# A helical minibinder against the Streptomyces glycerol operon regulatory protein

The starting design was a 69-residue minibinder, two helices joined by a loop, lying across the glycerol operon regulatory protein of Streptomyces. All structures and binding effects were computed, not measured.

Target sequence: MAERIQSVERAALVLRLLASGRRPFAVSELARAMGLPQESLGGILGTLVAAGLVERDPATGKYRIGASLLHLSNGDLDTNELRARSLHSADTLAARSGESVWIATPHEDGALVIHHVFRPDDSAQVLRMGAHLPLHASAVGKTLLAFDHELDVPEKLPALTGRSITERAALAAELYEIRRRGWAAAVDEHAHGKSAIGAPLRAPSGRTVGAISIAGPTHRLTEAGHARADLAAQVMDAAGEIGRALAR

Starting binder: MIRQLRRVYRFFRRFLRQLDESYEHQRRRNLGRGRYEDLREYEAYIRRQYRKLILIFIAAVALVIANNS

Predicted complex (target, then binder):
Amino acid sequence: MAERIQSVERAALVLRLLASGRRPFAVSELARAMGLPQESLGGILGTLVAAGLVERDPATGKYRIGASLLHLSNGDLDTNELRARSLHSADTLAARSGESVWIATPHEDGALVIHHVFRPDDSAQVLRMGAHLPLHASAVGKTLLAFDHELDVPEKLPALTGRSITERAALAAELYEIRRRGWAAAVDEHAHGKSAIGAPLRAPSGRTVGAISIAGPTHRLTEAGHARADLAAQVMDAAGEIGRALAR
Amino acid sequence: MIRQLRRVYRFFRRFLRQLDESYEHQRRRNLGRGRYEDLREYEAYIRRQYRKLILIFIAAVALVIANNS
Repeated sequence: MAERIQSVERAALVLRLLASGRRPFAVSELARAMGLPQESLGGILGTLVAAGLVERDPATGKYRIGASLLHLSNGDLDTNELRARSLHSADTLAARSGESVWIATPHEDGALVIHHVFRPDDSAQVLRMGAHLPLHASAVGKTLLAFDHELDVPEKLPALTGRSITERAALAAELYEIRRRGWAAAVDEHAHGKSAIGAPLRAPSGRTVGAISIAGPTHRLTEAGHARADLAAQVMDAAGEIGRALAR
Repeated sequence: MIRQLRRVYRFFRRFLRQLDESYEHQRRRNLGRGRYEDLREYEAYIRRQYRKLILIFIAAVALVIANNS
């Protein structure tokens, strides 16, 4: 307890010195200003650098306030809030559809799965929270590409199956249709025999903050080779519920 | 300063509660006996989320203290 409080106080003083000085500091300067041995700062600075709260200039070895602090904090807050506000609607969607439910956000070159509800049956399944899905070949990925204005189409569109979209013009046409109808489908595009239907999750501002989908066997999700419209409606209803929950 | 620290603490508790709810949700709904095969990816993901929570809290407290000079 006392050691934890002291470490927080020391981290605060480091950040205060770096912010107030508005210039990079050497570890020796920080130690002198804090009245501490340099050795006592290594762990604190290492932790702050690893978190992106402080940056170390590789050319000089000096430390400054991390420019990514606000970026990390905002993105993590949005993701954690979205997951928390989605739990009930995702459970309901899984129960209604009989399929697994996936919630993802854009992260790096993919769609990061931030929440996953198993198909409601007795089968053994793999929990995929933390996985990255392809933006061009998953329902959540294509939803994000269609509705998130900040997200660029990937340069590479690898064929994951014979049904994957591998040409940029074809993907652009697909995204246009997704924007028009309000939902995305991936039929056998990520893995053979598996399909998904997805819809955008919107913040009160109208900004797309994520995507929700159901996923399951193609024969259950499609009719005459096309994604079932009744399932798309269920997914869109769940997305709307989550969007309203985000407003509170 | 006290109002700002109270706000940070309330936010920290909310964030923590939300992560705990997510963890408990997964434990109750998906991880029931015999219904999973591999948890390594999930466990790594959840550890990263809790680490981020701790670091965000430290940063927020440090910034409140730094701005009240």

Binder helix 1 ran along the target from L77 to D91, with R14 and R29 forming salt bridges to target E81 and D91. Around the turn, binder N30 and R35 hydrogen-bonded to the target backbone. Helix 2 ran back past target M129 and R83, ending against target A12, L15 and R16. Each design was compared with the reference, the best design up to that point.

## Design 1: F15S and I56S

With F15S in helix 1 and I56S in helix 2, the design was expected to be a stronger binder and became the reference. Binder F15 had rested against target L77 and N80, whereas S15 only grazed D78 and N80. Position 56 traded a faint contact with target D76 for faint ones with L53, L69 and L72. Serine may suit the polar surroundings of position 15, but the mutations were not tested separately.

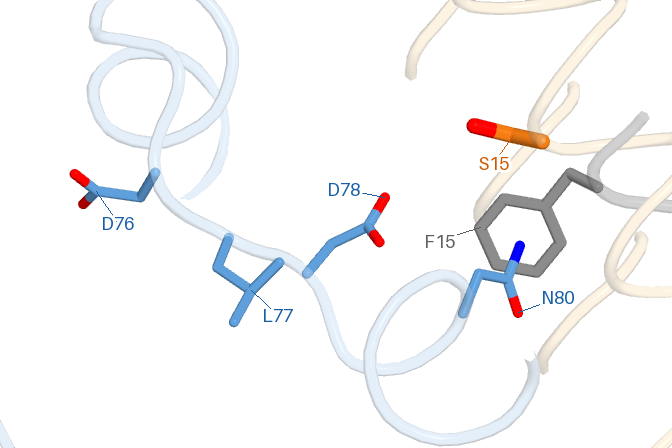
F15S beside target D76, L77, D78 and N80, with the old side chain gray, the new one orange and target residues blue. In every panel, a dashed line is a polar contact in that particular model; the discussion ignores those that don't recur across predictions.

## Design 2: S22Y and R35W

S22Y and R35W together were predicted to destabilize the complex greatly. Binder S22 had sat near target R83 and M129, while R35, in the loop, had hydrogen-bonded to the backbone of target R119, D121 and Q125. No reliable pose emerged, perhaps through crowding by tyrosine, loss of arginine's hydrogen bonds, or both.

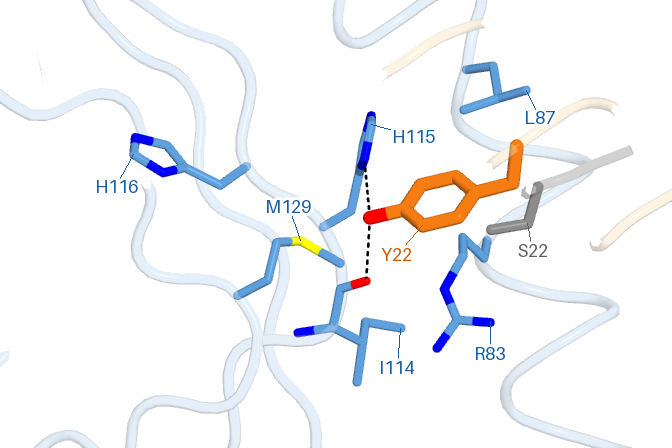
S22Y with target R83, L87, H115 and M129.

## Design 3: E37M and E41A

The helix 2 pair E37M and E41A was expected to give a much weaker binder. Binder E37 had lain against target A124, and E41 had formed a salt bridge with target R128. Alanine cannot keep that charge pairing, a possible cost, though the variant's placement was too uncertain to inspect.

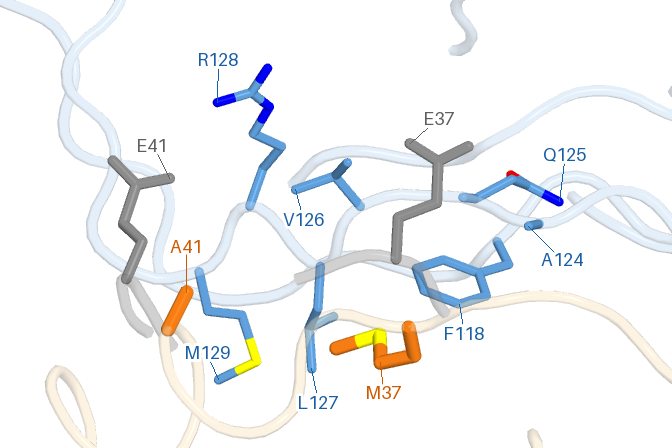
E37M and E41A overlaid on the reference pose, near target A124, Q125 and R128.

## Design 4: R35F

R35F alone was predicted to destabilize the complex severely. The binder no longer had a well-defined position. Phenylalanine has no side-chain hydrogen-bond donors, so it probably could not replace arginine's hold on the target backbone at R119 and D121.

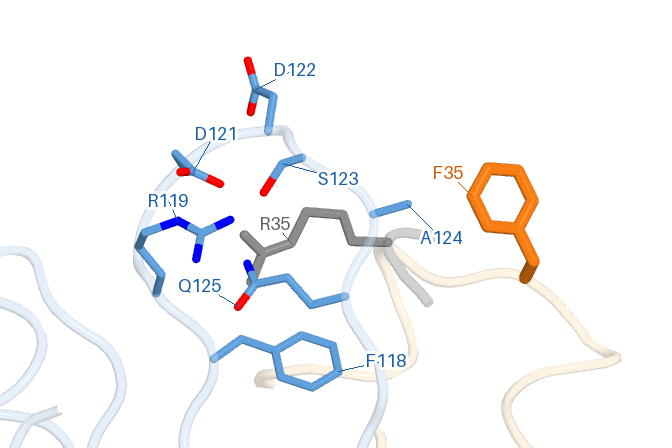
R35F overlaid on the reference pose, beside target R119, D121, D122 and Q125.

## Design 5: R14Y and R35T

A much weaker binder was expected from R14Y with R35T. Binder R14 had paired with target E81, whose charge tyrosine cannot balance, and threonine is probably too short to reach the target loop as R35 had. No dependable pose was available to check either idea.

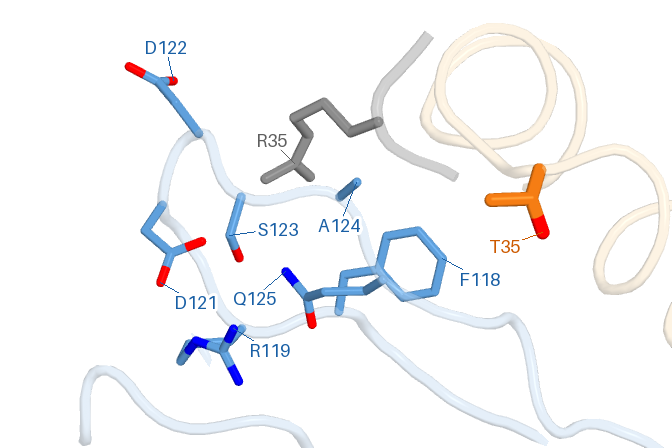
R35T overlaid on the reference pose, with target R119, D121 and Q125.

## Design 6: N30I

N30I, near the end of helix 1, was predicted to destabilize the complex sharply. The asparagine had hydrogen-bonded to the backbone of target H116 and F118. The new pose was uncertain, but isoleucine plausibly gave up those bonds without fitting well enough to compensate.

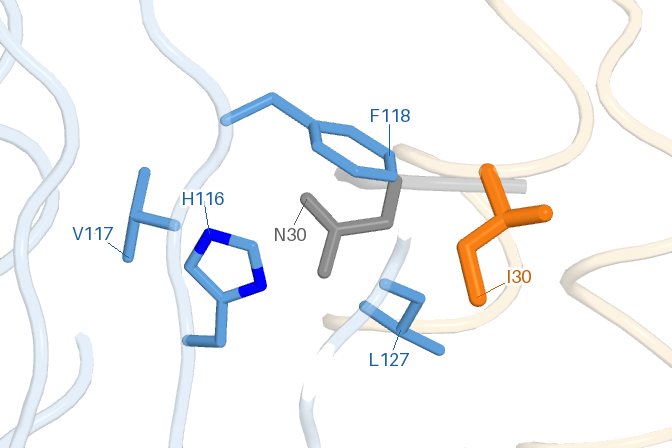
N30I next to target H116, V117, F118 and L127.

## Design 7: S22R and Y45S

The design carrying S22R and Y45S was expected to be a far weaker binder. Binder Y45, in helix 2, had hydrogen-bonded to target R83 and covered L112, M129 and G130. Serine would leave that surface bare, and arginine at position 22 might repel target R83, though no trustworthy pose showed this.

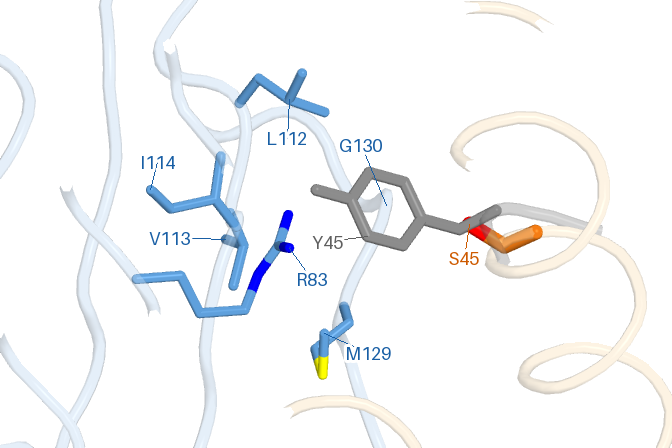
Y45S overlaid on the reference pose, facing target R83, L112, M129 and G130.

## Design 8: R14N and H25F

Combining R14N and H25F was predicted to destabilize the complex heavily. Binder H25 had leaned on target L87 and hydrogen-bonded to D91. Both mutations removed partners of target acids, E81 and D91, which may be why the binder could not be placed reliably.

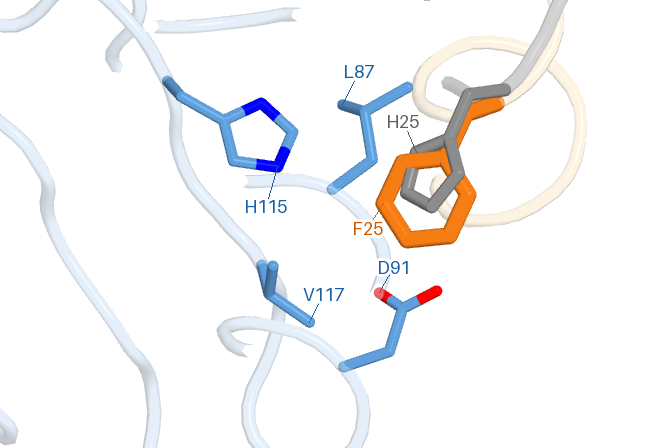
H25F overlaid on the reference pose, near target L87 and D91.

## Design 9: I58F

I58F left predicted binding about unchanged and was not kept. Binder I58, late in helix 2, had touched target V8 and A12, while F58 found no consistent partner. That contact apparently mattered little.

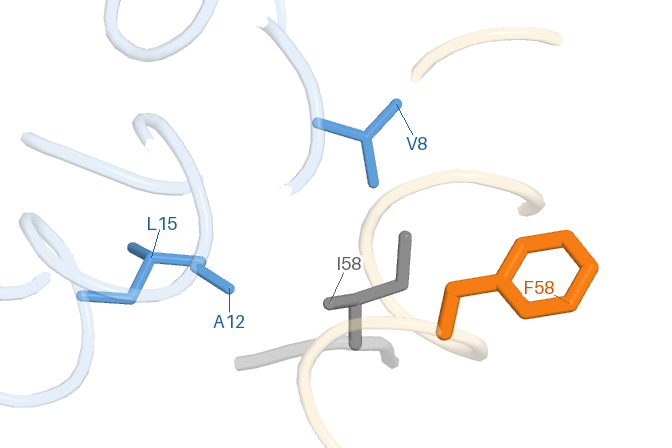
I58F with target V8, A12 and L15.

## Design 10: E41F and N67Q

E41F plus N67Q was expected to make a weaker binder. Position 41 lost its salt bridge to target R128 and its packing against G130 and A131, and the new ring merely brushed M129. Position 67 moved a marginal contact from target R22 to R16. The losses at position 41 seem the likelier cause, but were not isolated.

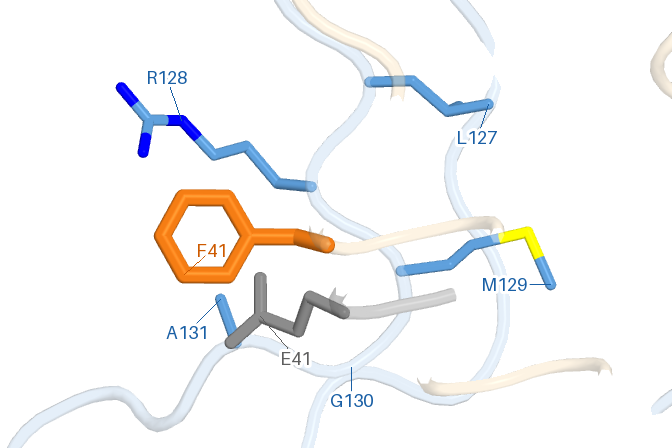
E41F beside target R128, M129, G130 and A131.

## Design 11: Y45L

On its own, Y45L was predicted to destabilize the complex greatly. No convincing pose remained. Leucine is hydrophobic but lacks the ring and hydroxyl, suggesting that this site needs tyrosine's reach and its hydrogen bond to target R83.

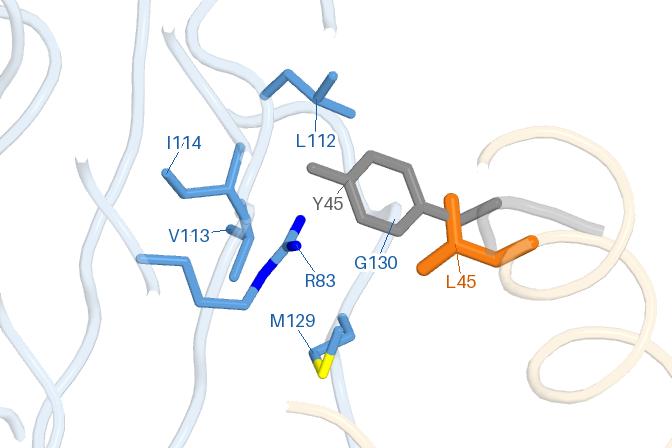
Y45L facing target R83, L112, M129 and G130.

## Design 12: S22L and A66V

A weaker binder was expected with S22L and A66V. Binder L22 pressed against target R83, and position 66 moved from target A19 to A12. The pose shifted, and binder Q26 lost its contacts with target H116, L127 and M129. Either larger side chain could have nudged the helices.

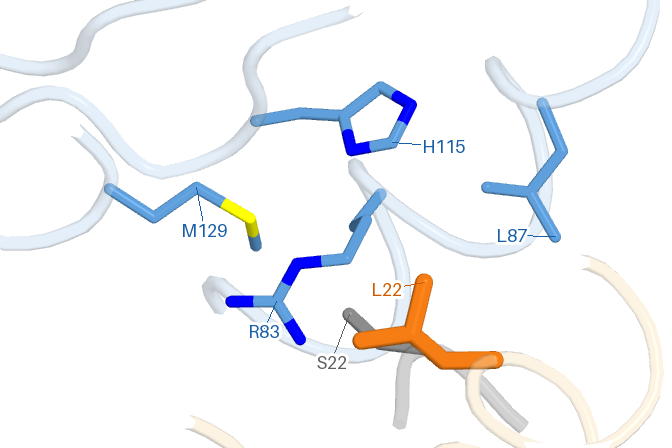
S22L among target R83, L87, H115 and M129.

## Design 13: L63V

L63V was predicted to leave the complex about as stable, so design 1 remained the reference. The shorter side chain, near the end of helix 2, only skimmed target L69, where leucine had made fuller contact. This looser packing seemed tolerable.

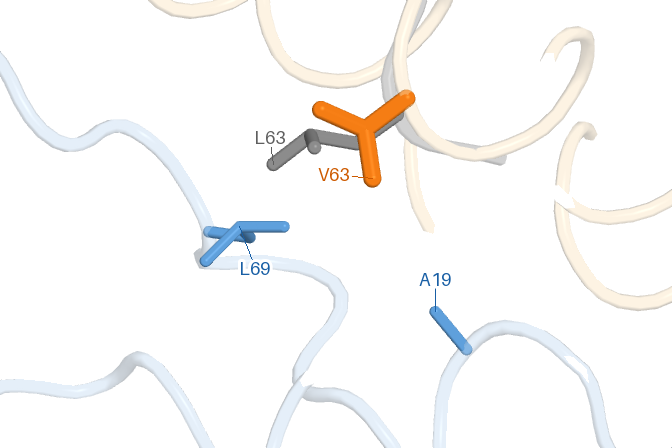
L63V near target A19 and L69, with the earlier binder overlaid on the new pose.

## Design 14: F11N

With F11N, the design was expected to be a much stronger binder and became the reference. Binder F11, in helix 1, had rested on target L72. N11 kept that contact and added hydrogen bonds to the backbone of target H71 and L72. Nearby, binder S15 and Q18 gained hydrogen bonds to target H71 and N80, respectively. The amide probably satisfied exposed backbone near the end of a target helix, as a phenyl ring cannot.

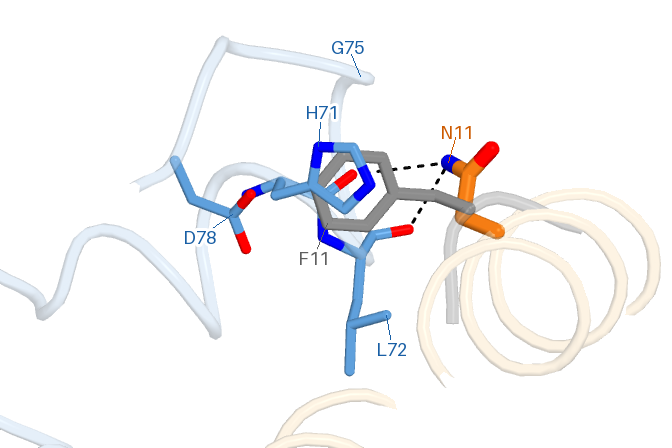
F11N beside target H71, L72, G75 and D78.

## Design 15: Q18G and N30F

Q18G and N30F together were predicted to stabilize the complex, and both were carried forward. Position 18 lost its hydrogen bond to target N80, and position 30 exchanged its bonds to the target backbone for packing against F118 and L127. Binder R14 and S15 gained hydrogen bonds to target G75 and D78, while those to H71 disappeared. An aromatic ring may repay the lost asparagine bonds where isoleucine could not, although Q18G could also have contributed.

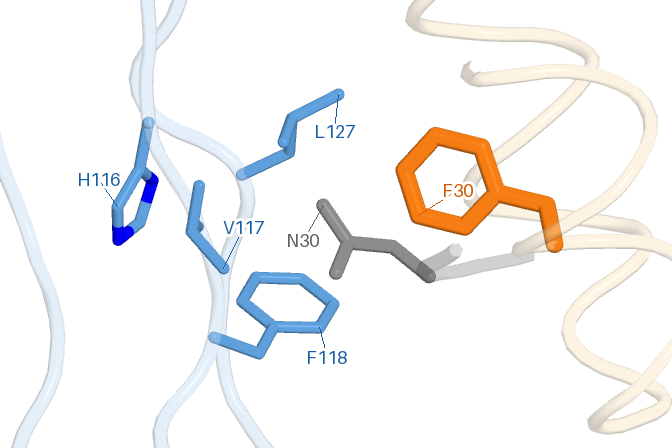
N30F next to target H116, V117, F118 and L127.

## Design 16: S22I and K52Q

S22I with K52Q was expected to yield a far weaker binder. Binder I22 touched target N80 and A84 as well as R83, Q52 kept target G52 but lost S68, and binder Y45 slipped off target G130. These modest changes do not explain so large a drop.

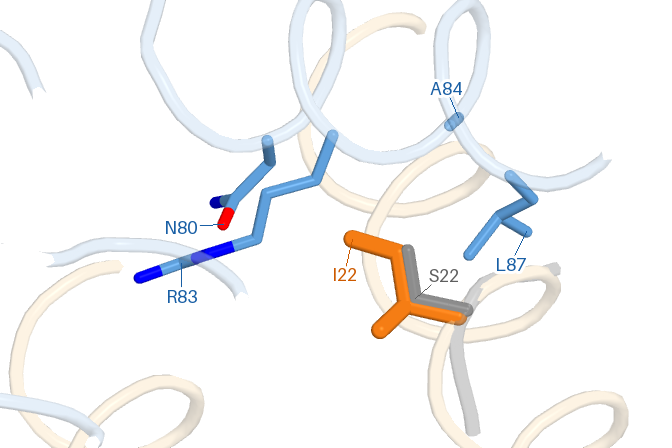
S22I among target N80, R83, A84 and L87.

## The final design and what the target wants

The best overall was design 15, carrying F11N, F15S, Q18G, N30F and I56S. It was predicted to bind far more strongly than the start.

Final binder: MIRQLRRVYRNFRRSLRGLDESYEHQRRRFLGRGRYEDLREYEAYIRRQYRKLILSFIAAVALVIANNS

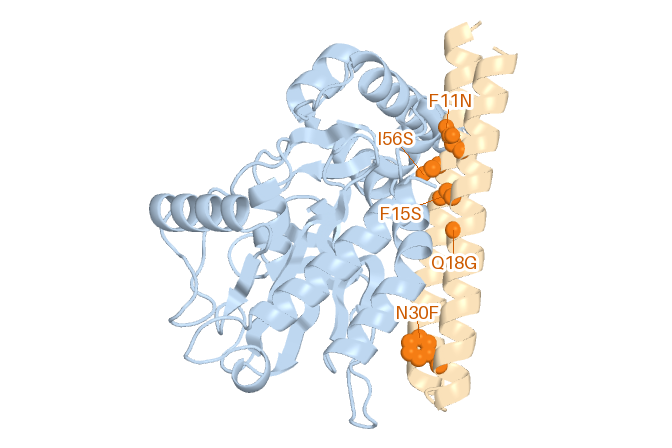
The final complex, with the target pale blue, the binder pale orange and side chains that differ from the start as orange spheres.

The predictions favor a polar face on binder helix 1: asparagine at 11 for the target backbone at L72, and serine at 15 for target D78 and N80. Binder R14, H25 and R29 supply partners for target E81 and D91. Around the turn and beyond, the models favor arginine at 35 to bond with the target loop's backbone, and tyrosine at 45 to join target R83 while covering M129. Phenylalanine at 30, against target F118 and L127, and serine at 56, bonded to target S68, were each favored as part of a pair.

The predictions argue against phenylalanine at 11 or 35, isoleucine at 30 and leucine at 45. Position 22 is probably best kept small and position 41 acidic, though that evidence came only from double mutations. Positions 58 and 63 appeared more forgiving of hydrophobic swaps.